User: The target is a DUF4375 domain-containing protein from Bacillaceae.

Target sequence: MENKYGKKVTPVHKFMRYFIDHNKNIPLQKLIDKKYDHSLFRPLLAETEDYVLQHISYIHAGSFVTYLIDTYGLDKFEQLYNKSEPENRLTEIYGMTTVELENEWIQYIKKNITFTSDDRLELDSFYIINSEIDSIDPEIFEKE

Starting minibinder: MKKWEKKVFKFLREKGISPDNIFTKEEIKELQEIVEEGEKEEDDDDILAKFLLAFAEPKLLASIK

Modelled complex:
Amino acid sequence: MENKYGKKVTPVHKFMRYFIDHNKNIPLQKLIDKKYDHSLFRPLLAETEDYVLQHISYIHAGSFVTYLIDTYGLDKFEQLYNKSEPENRLTEIYGMTTVELENEWIQYIKKNITFTSDDRLELDSFYIINSEIDSIDPEIFEKE
Amino acid sequence: MKKWEKKVFKFLREKGISPDNIFTKEEIKELQEIVEEGEKEEDDDDILAKFLLAFAEPKLLASIK
């Protein structure tokens, strides 16, 4: 059994590595902020870039959750779901600010995720040729 | 904690990590049913529920190709 003995969360972290390398990583603070919930996770889907933004937003969330579970354990991650206030819960549970957690997550991806030229060609084909990742409002990717 | 969230955590403790790793077809179907239950109960104000869905939703993670 590979999944709980190895770190085989390769598709989600590979996509995240691609986003980081292309400056298309969404700040963690925006991912957890209600202000951005509709634009990131529940868009009206009126435009093609709405689908792309929703897609990458879910990948970001999946990669971050996978990182927390792999690094700090499932039991600690589950504690987030027993608290009432999301932003305070991350700091309270993990003892780090949102920015500190984000920096650790991003550095983990950069340092540990192998990314071949074949991987890059495949994701370029998907996100540059077949989807409109470059049409997403660049302000989405700016830190607050 | 919501009922479907408890089911996801139980699934993860029993079966292991992300569905993108190594789940049997039966395990993937089980997780999909739990996720579909969670999608029906999703609250606009529940950011952490969305994060759990993003981790547990094999369709979103597997549909890149």

Expert: All structures and outcomes here are computed predictions, assessed at the binding interface, and none is measured.

User: With the starting binder as the reference, what does F9L+L12W+D45E do?

Expert: Predicted affinity is much lower. In the binder's first helix, F9 lies against target L74, F77, E78 and Y81, and L12 also meets target L74, while loop residue D45 only grazes target K34. The candidate has no reliable placement. Shrinking one hydrophobic side chain and enlarging its neighbour may spoil their fit, but the effects cannot be separated.

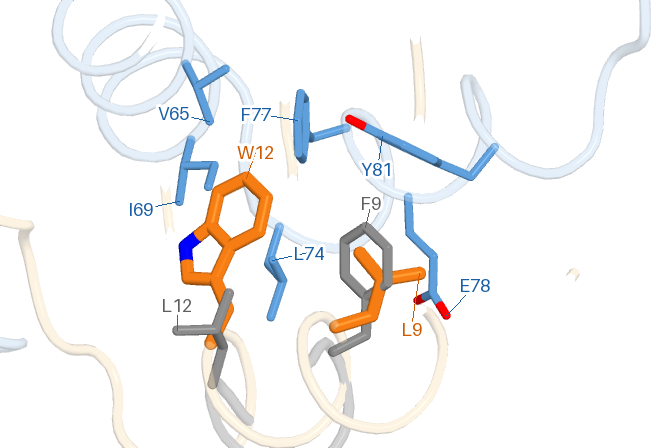
F9L+L12W on the reference pose near target L74, F77 and Y81, with old side chains gray, new ones orange and target residues blue. Only one of the repeated predictions is pictured each time, with dashes for its possible hydrogen bonds; a bond that most other predictions lack is treated as absent in the text.

User: What about G16Q+N21I+F51V?

Expert: It gives a large predicted loss. Binder F51, in the third helix, sits among target L31, I32, F41, A61, F64 and V65, whereas the two loop positions make little or no contact. The new pose is uncertain, but valine is plausibly too short to fill this hydrophobic pocket.

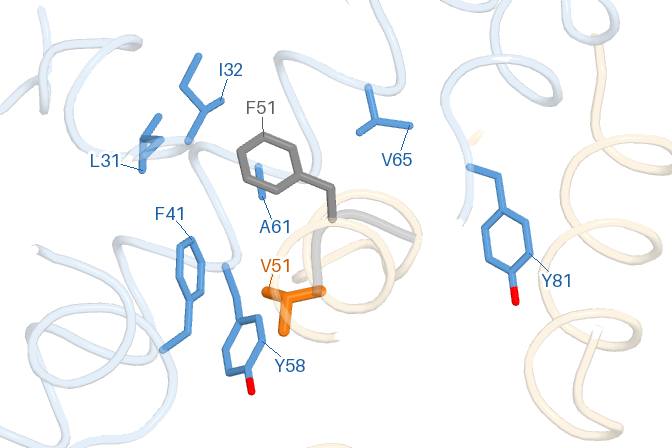
F51V among target L31, I32, F41 and V65.

User: And K15H+K50E?

Expert: This is predicted to impair binding severely. Binder K15 has no steady partner, but K50 rests against target F41 and R42 and forms a salt bridge with target D37. Glutamate would put like charges together, which may explain why no convincing complex emerges.

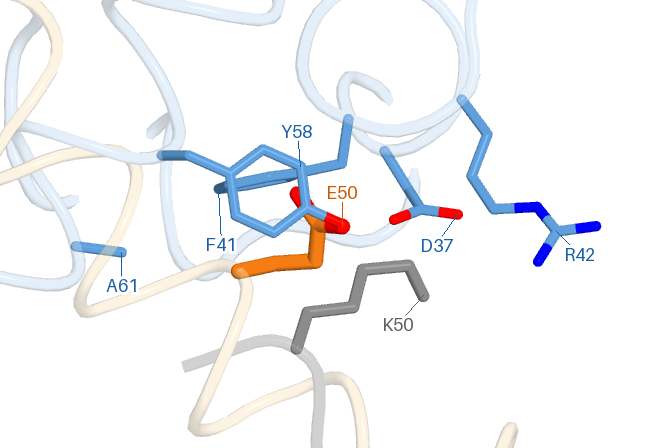
K50E on the reference pose beside target D37, F41 and R42.

User: How does F9Y+F51N fare?

Expert: Predicted affinity falls sharply, and the binder's position becomes uncertain. Both phenylalanines occupy largely hydrophobic sites, where a new hydroxyl or amide could be costly to bury. Either substitution could be responsible.

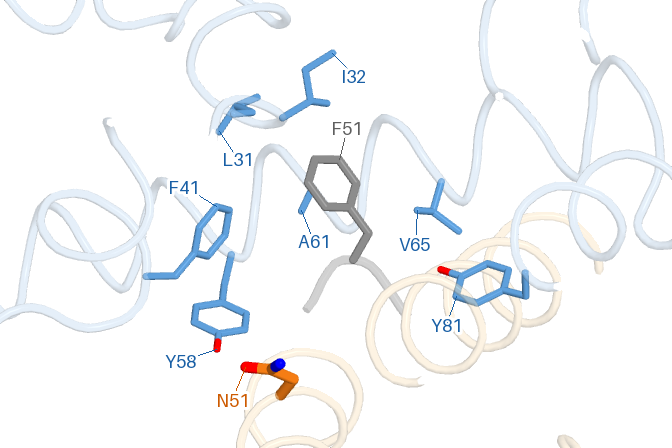
F51N on the reference pose among target L31, F41 and V65.

User: What happens with L12V+K15S?

Expert: There is a large predicted loss, with no dependable pose. Of these first-helix residues, only L12 steadily touches the target, at L74. Valine may not reach as well, and both replacements favor helices less than the originals.

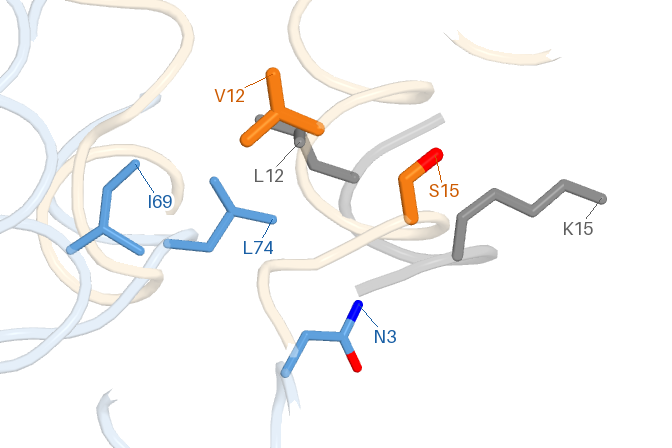
L12V+K15S on the reference pose, with target N3, I69 and L74.

User: What does F51Y+F55W do?

Expert: Predicted affinity is far lower. Binder F55 lies on target V65, T66 and I69, a helical turn from binder F51. Both replacements stay aromatic, yet the candidate cannot be placed reliably, suggesting that the hydroxyl at 51, the larger ring at 55, or both fit poorly.

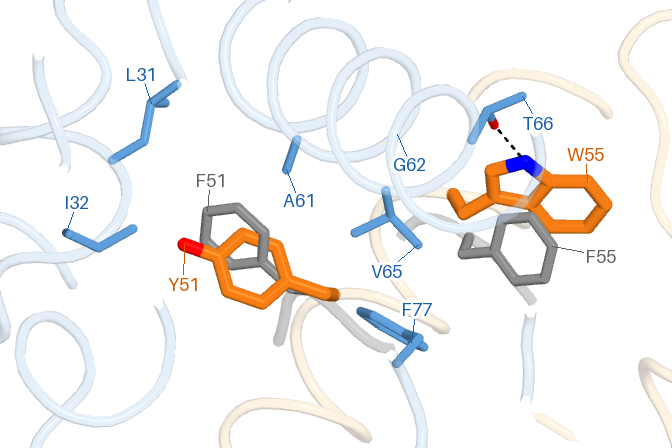
F51Y+F55W near target L31, I32, V65 and T66.

User: And F9R+N21Q+I64F?

Expert: The predicted loss is large, and the new contacts are unresolved. Arginine brings charge to binder F9's mostly hydrophobic site, a plausible cause. However, binder I64 touches target F15, H55 and F126, so its replacement may matter too.

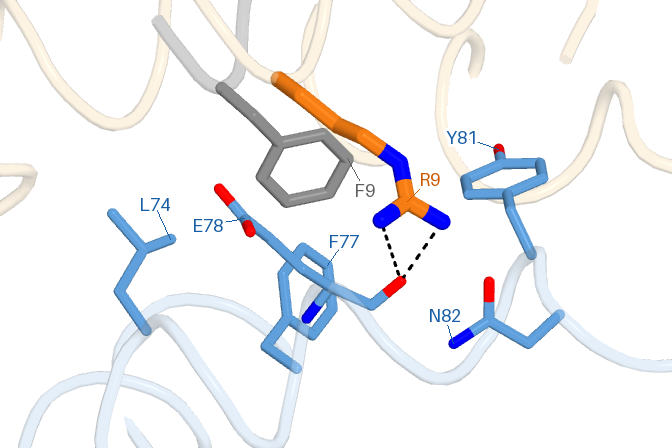
F9R beside target L74, F77, E78 and Y81.

User: What about E5L+I22S+F23H?

Expert: Predicted affinity is lower. Binder L5 keeps E5's contact with target Y81, but the binder loop gives up I22's packing against target M1 and E2 and F23's faint touch on target N3. Elsewhere, contacts with target T66 and F77 are added and others with R89 and I69 are lost, so the loop is only one possible cause.

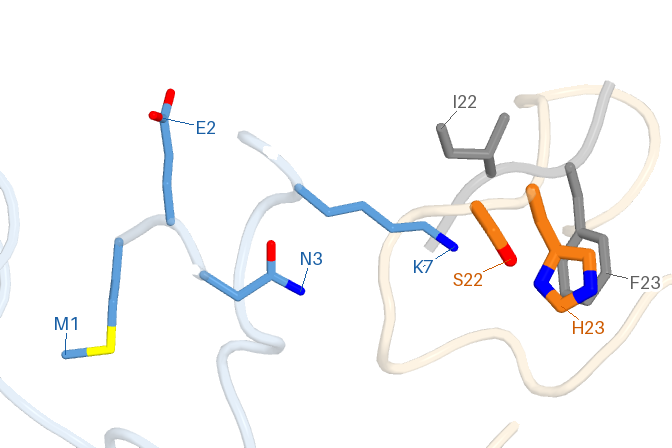
I22S+F23H near target M1, E2 and N3.

User: How does K50H+F55Y fare?

Expert: It is predicted to improve binding and becomes the reference. Binder H50 trades lysine's salt bridge for hydrogen bonds to target D37 and Y58, and nestles against target F41, R42 and Y58. Binder Y55 keeps F55's partners, while binder E42 loses its salt bridge to target R42. A polar ring seems suited to the partly aromatic, partly charged site around position 50, though neither substitution is tested alone.

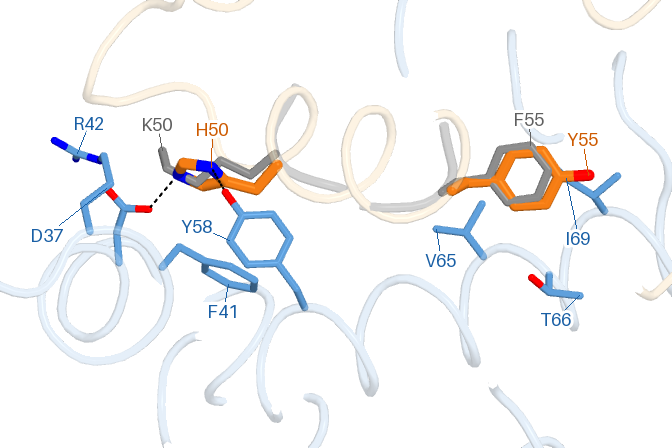
K50H+F55Y with target D37, F41, Y58, V65 and T66.

User: On that reference, what does I47G+F51R do?

Expert: Predicted affinity drops steeply, leaving no trustworthy pose. Glycine removes the side chain that meets target I32 and D37 and may loosen the third helix. Arginine puts a charge where binder F51 fills the hydrophobic pocket.

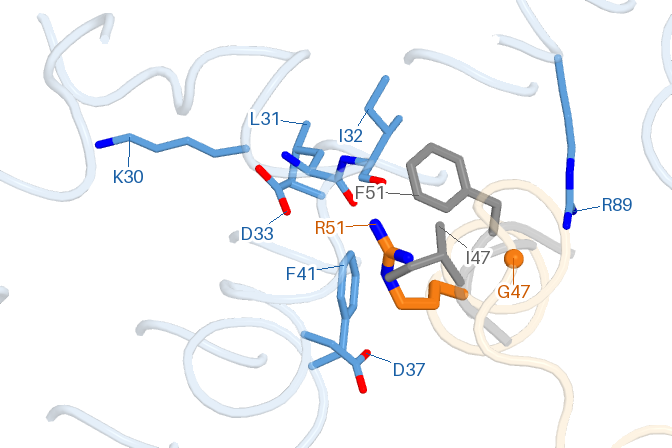
I47G+F51R on the reference pose near target L31, I32 and D37.

User: And F9E+K25L+L52F?

Expert: This brings a large predicted loss, without a settled placement. Binder K25 has no steady contact, while L52 touches target Y81 and makes a backbone hydrogen bond to it. Extra bulk could disturb that, and glutamate at binder position 9 both removes a ring and may repel target E78.

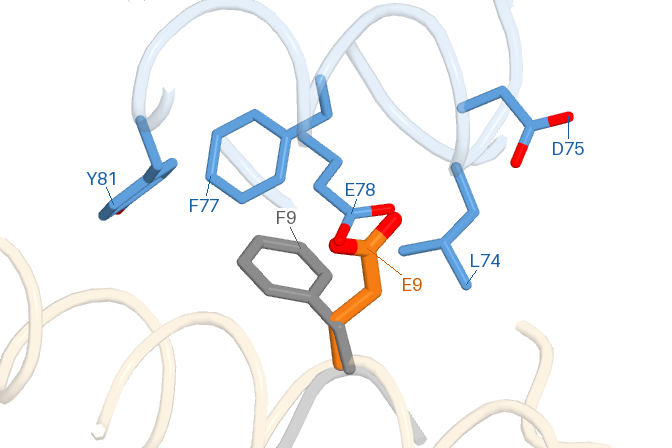
F9E on the reference pose beside target L74, E78 and Y81.

User: What happens with D45F+A49S+S63N?

Expert: Predicted affinity is higher, so all three substitutions carry forward. Binder position 45 goes from brushing target K34 to brushing D37 and R42, position 49 loses a faint contact with target Y81, and position 63 still has no steady partner. Binder L53 gains contact with target Y58, while binder I22 leaves target M1. These contacts do not clearly explain the gain.

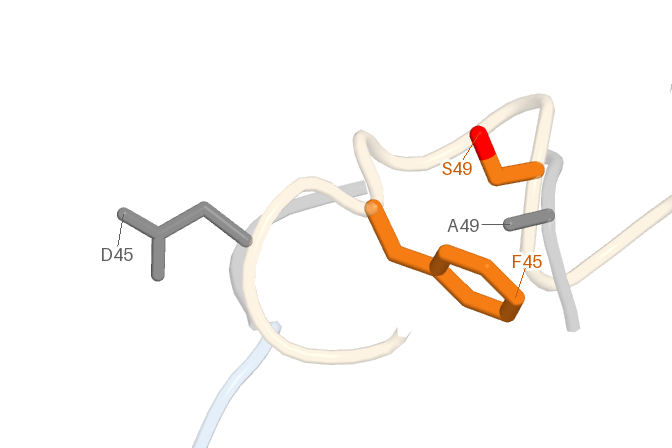
D45F+A49S, with the old binder laid onto the new pose.

User: What about P58F+L61F?

Expert: It yields a predicted gain and is the new reference. Binder P58 has no steady contact, whereas F58 reaches target V12, I59 and G62. Binder position 61 has no steady partner just before or after this change. Covering that nonpolar patch is the likeliest explanation, perhaps helped by removing a helical proline, although the substitutions are not isolated.

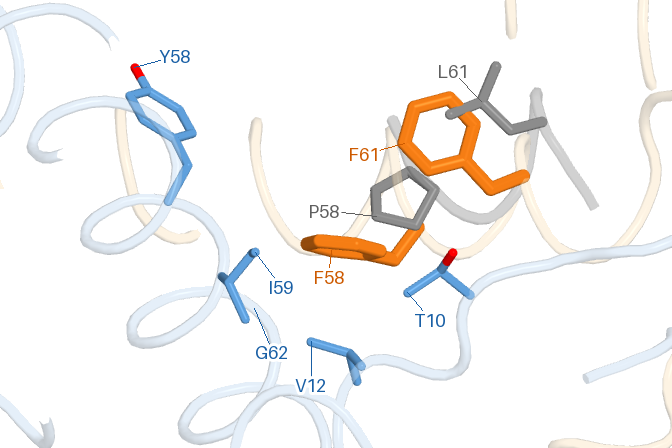
P58F+L61F with target V12, I59 and G62.

User: How does L12I+N21M fare?

Expert: Predicted affinity is lower, so the reference stays. Binder I12 still touches target L74, position 21 has no steady partner either way, and binder E5 even gains a hydrogen bond to target Y81. The contacts leave the loss unexplained, though isoleucine, like the earlier valine, branches near the backbone and may suit this helix less.

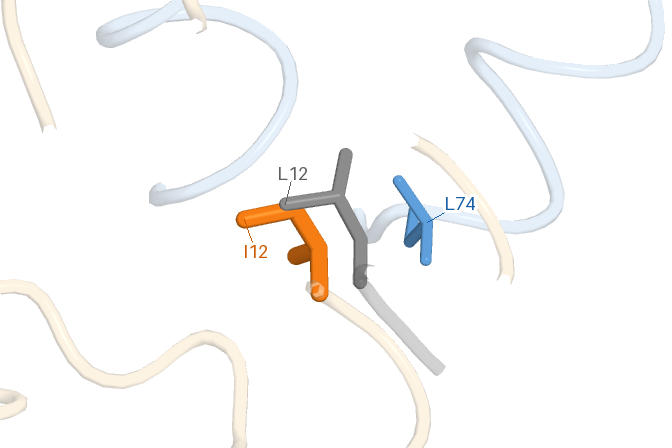
L12I beside target L74.

User: What does R13S+P19Y+I47H do?

Expert: It is predicted to impair binding greatly, and the pose is unresolved. Serine cannot keep binder R13's salt bridge to target E78, and histidine may fit poorly where binder I47 meets target I32, K34, D37 and P86. Binder P19 only skims target D70, but could shape its loop.

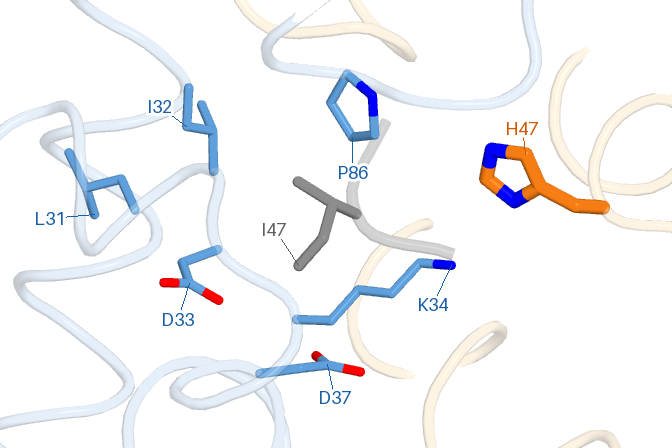
I47H on the reference pose among target I32, K34, D37 and P86.

User: And D43Y+A54V?

Expert: Predicted affinity is much lower, with no reliable arrangement of the complex. Binder D43 has only a glancing contact with target R42, but binder A54 sits against target Y58 and A61, where there may be no room for valine.

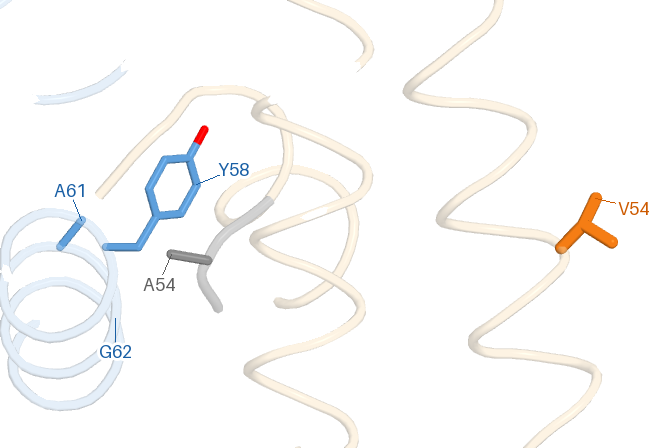
A54V on the reference pose against target Y58, A61 and G62.

User: Which design is best overall, and what does this target want?

Expert: The best carries D45F+A49S+K50H+F55Y+P58F+L61F+S63N, and its predicted affinity is far higher than the starting binder's.

Final sequence: MKKWEKKVFKFLREKGISPDNIFTKEEIKELQEIVEEGEKEEDDFDILSHFLLAYAEFKLFANIK

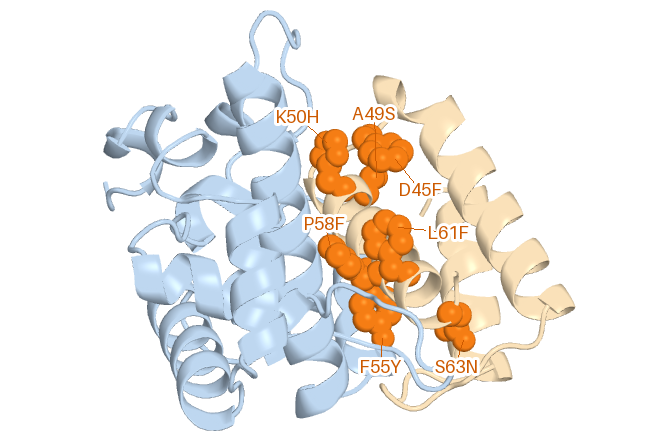
The final complex, with the target pale blue, the binder pale orange and substituted side chains as orange spheres.

The predictions favor a largely hydrophobic face on the binder's third helix: phenylalanine at 51 in the pocket around target F41, F64 and V65, aliphatic residues at 47, 48 and 52, and a small alanine at 54. They also favor designs with a hydrogen-bonding histidine at 50 by target D37 and Y58, tyrosine at 55 over target V65, T66 and I69, and phenylalanine at 58 against target V12 and I59. On the binder's first helix, they favor keeping F9 and L12 against target L74, and R13 paired with target E78.

They argue against smaller or more polar residues at binder positions 9 and 51, negative charge at 50, extra bulk at 54, and replacing L12 or I47. Every candidate combines substitutions, so each of these preferences remains an inference.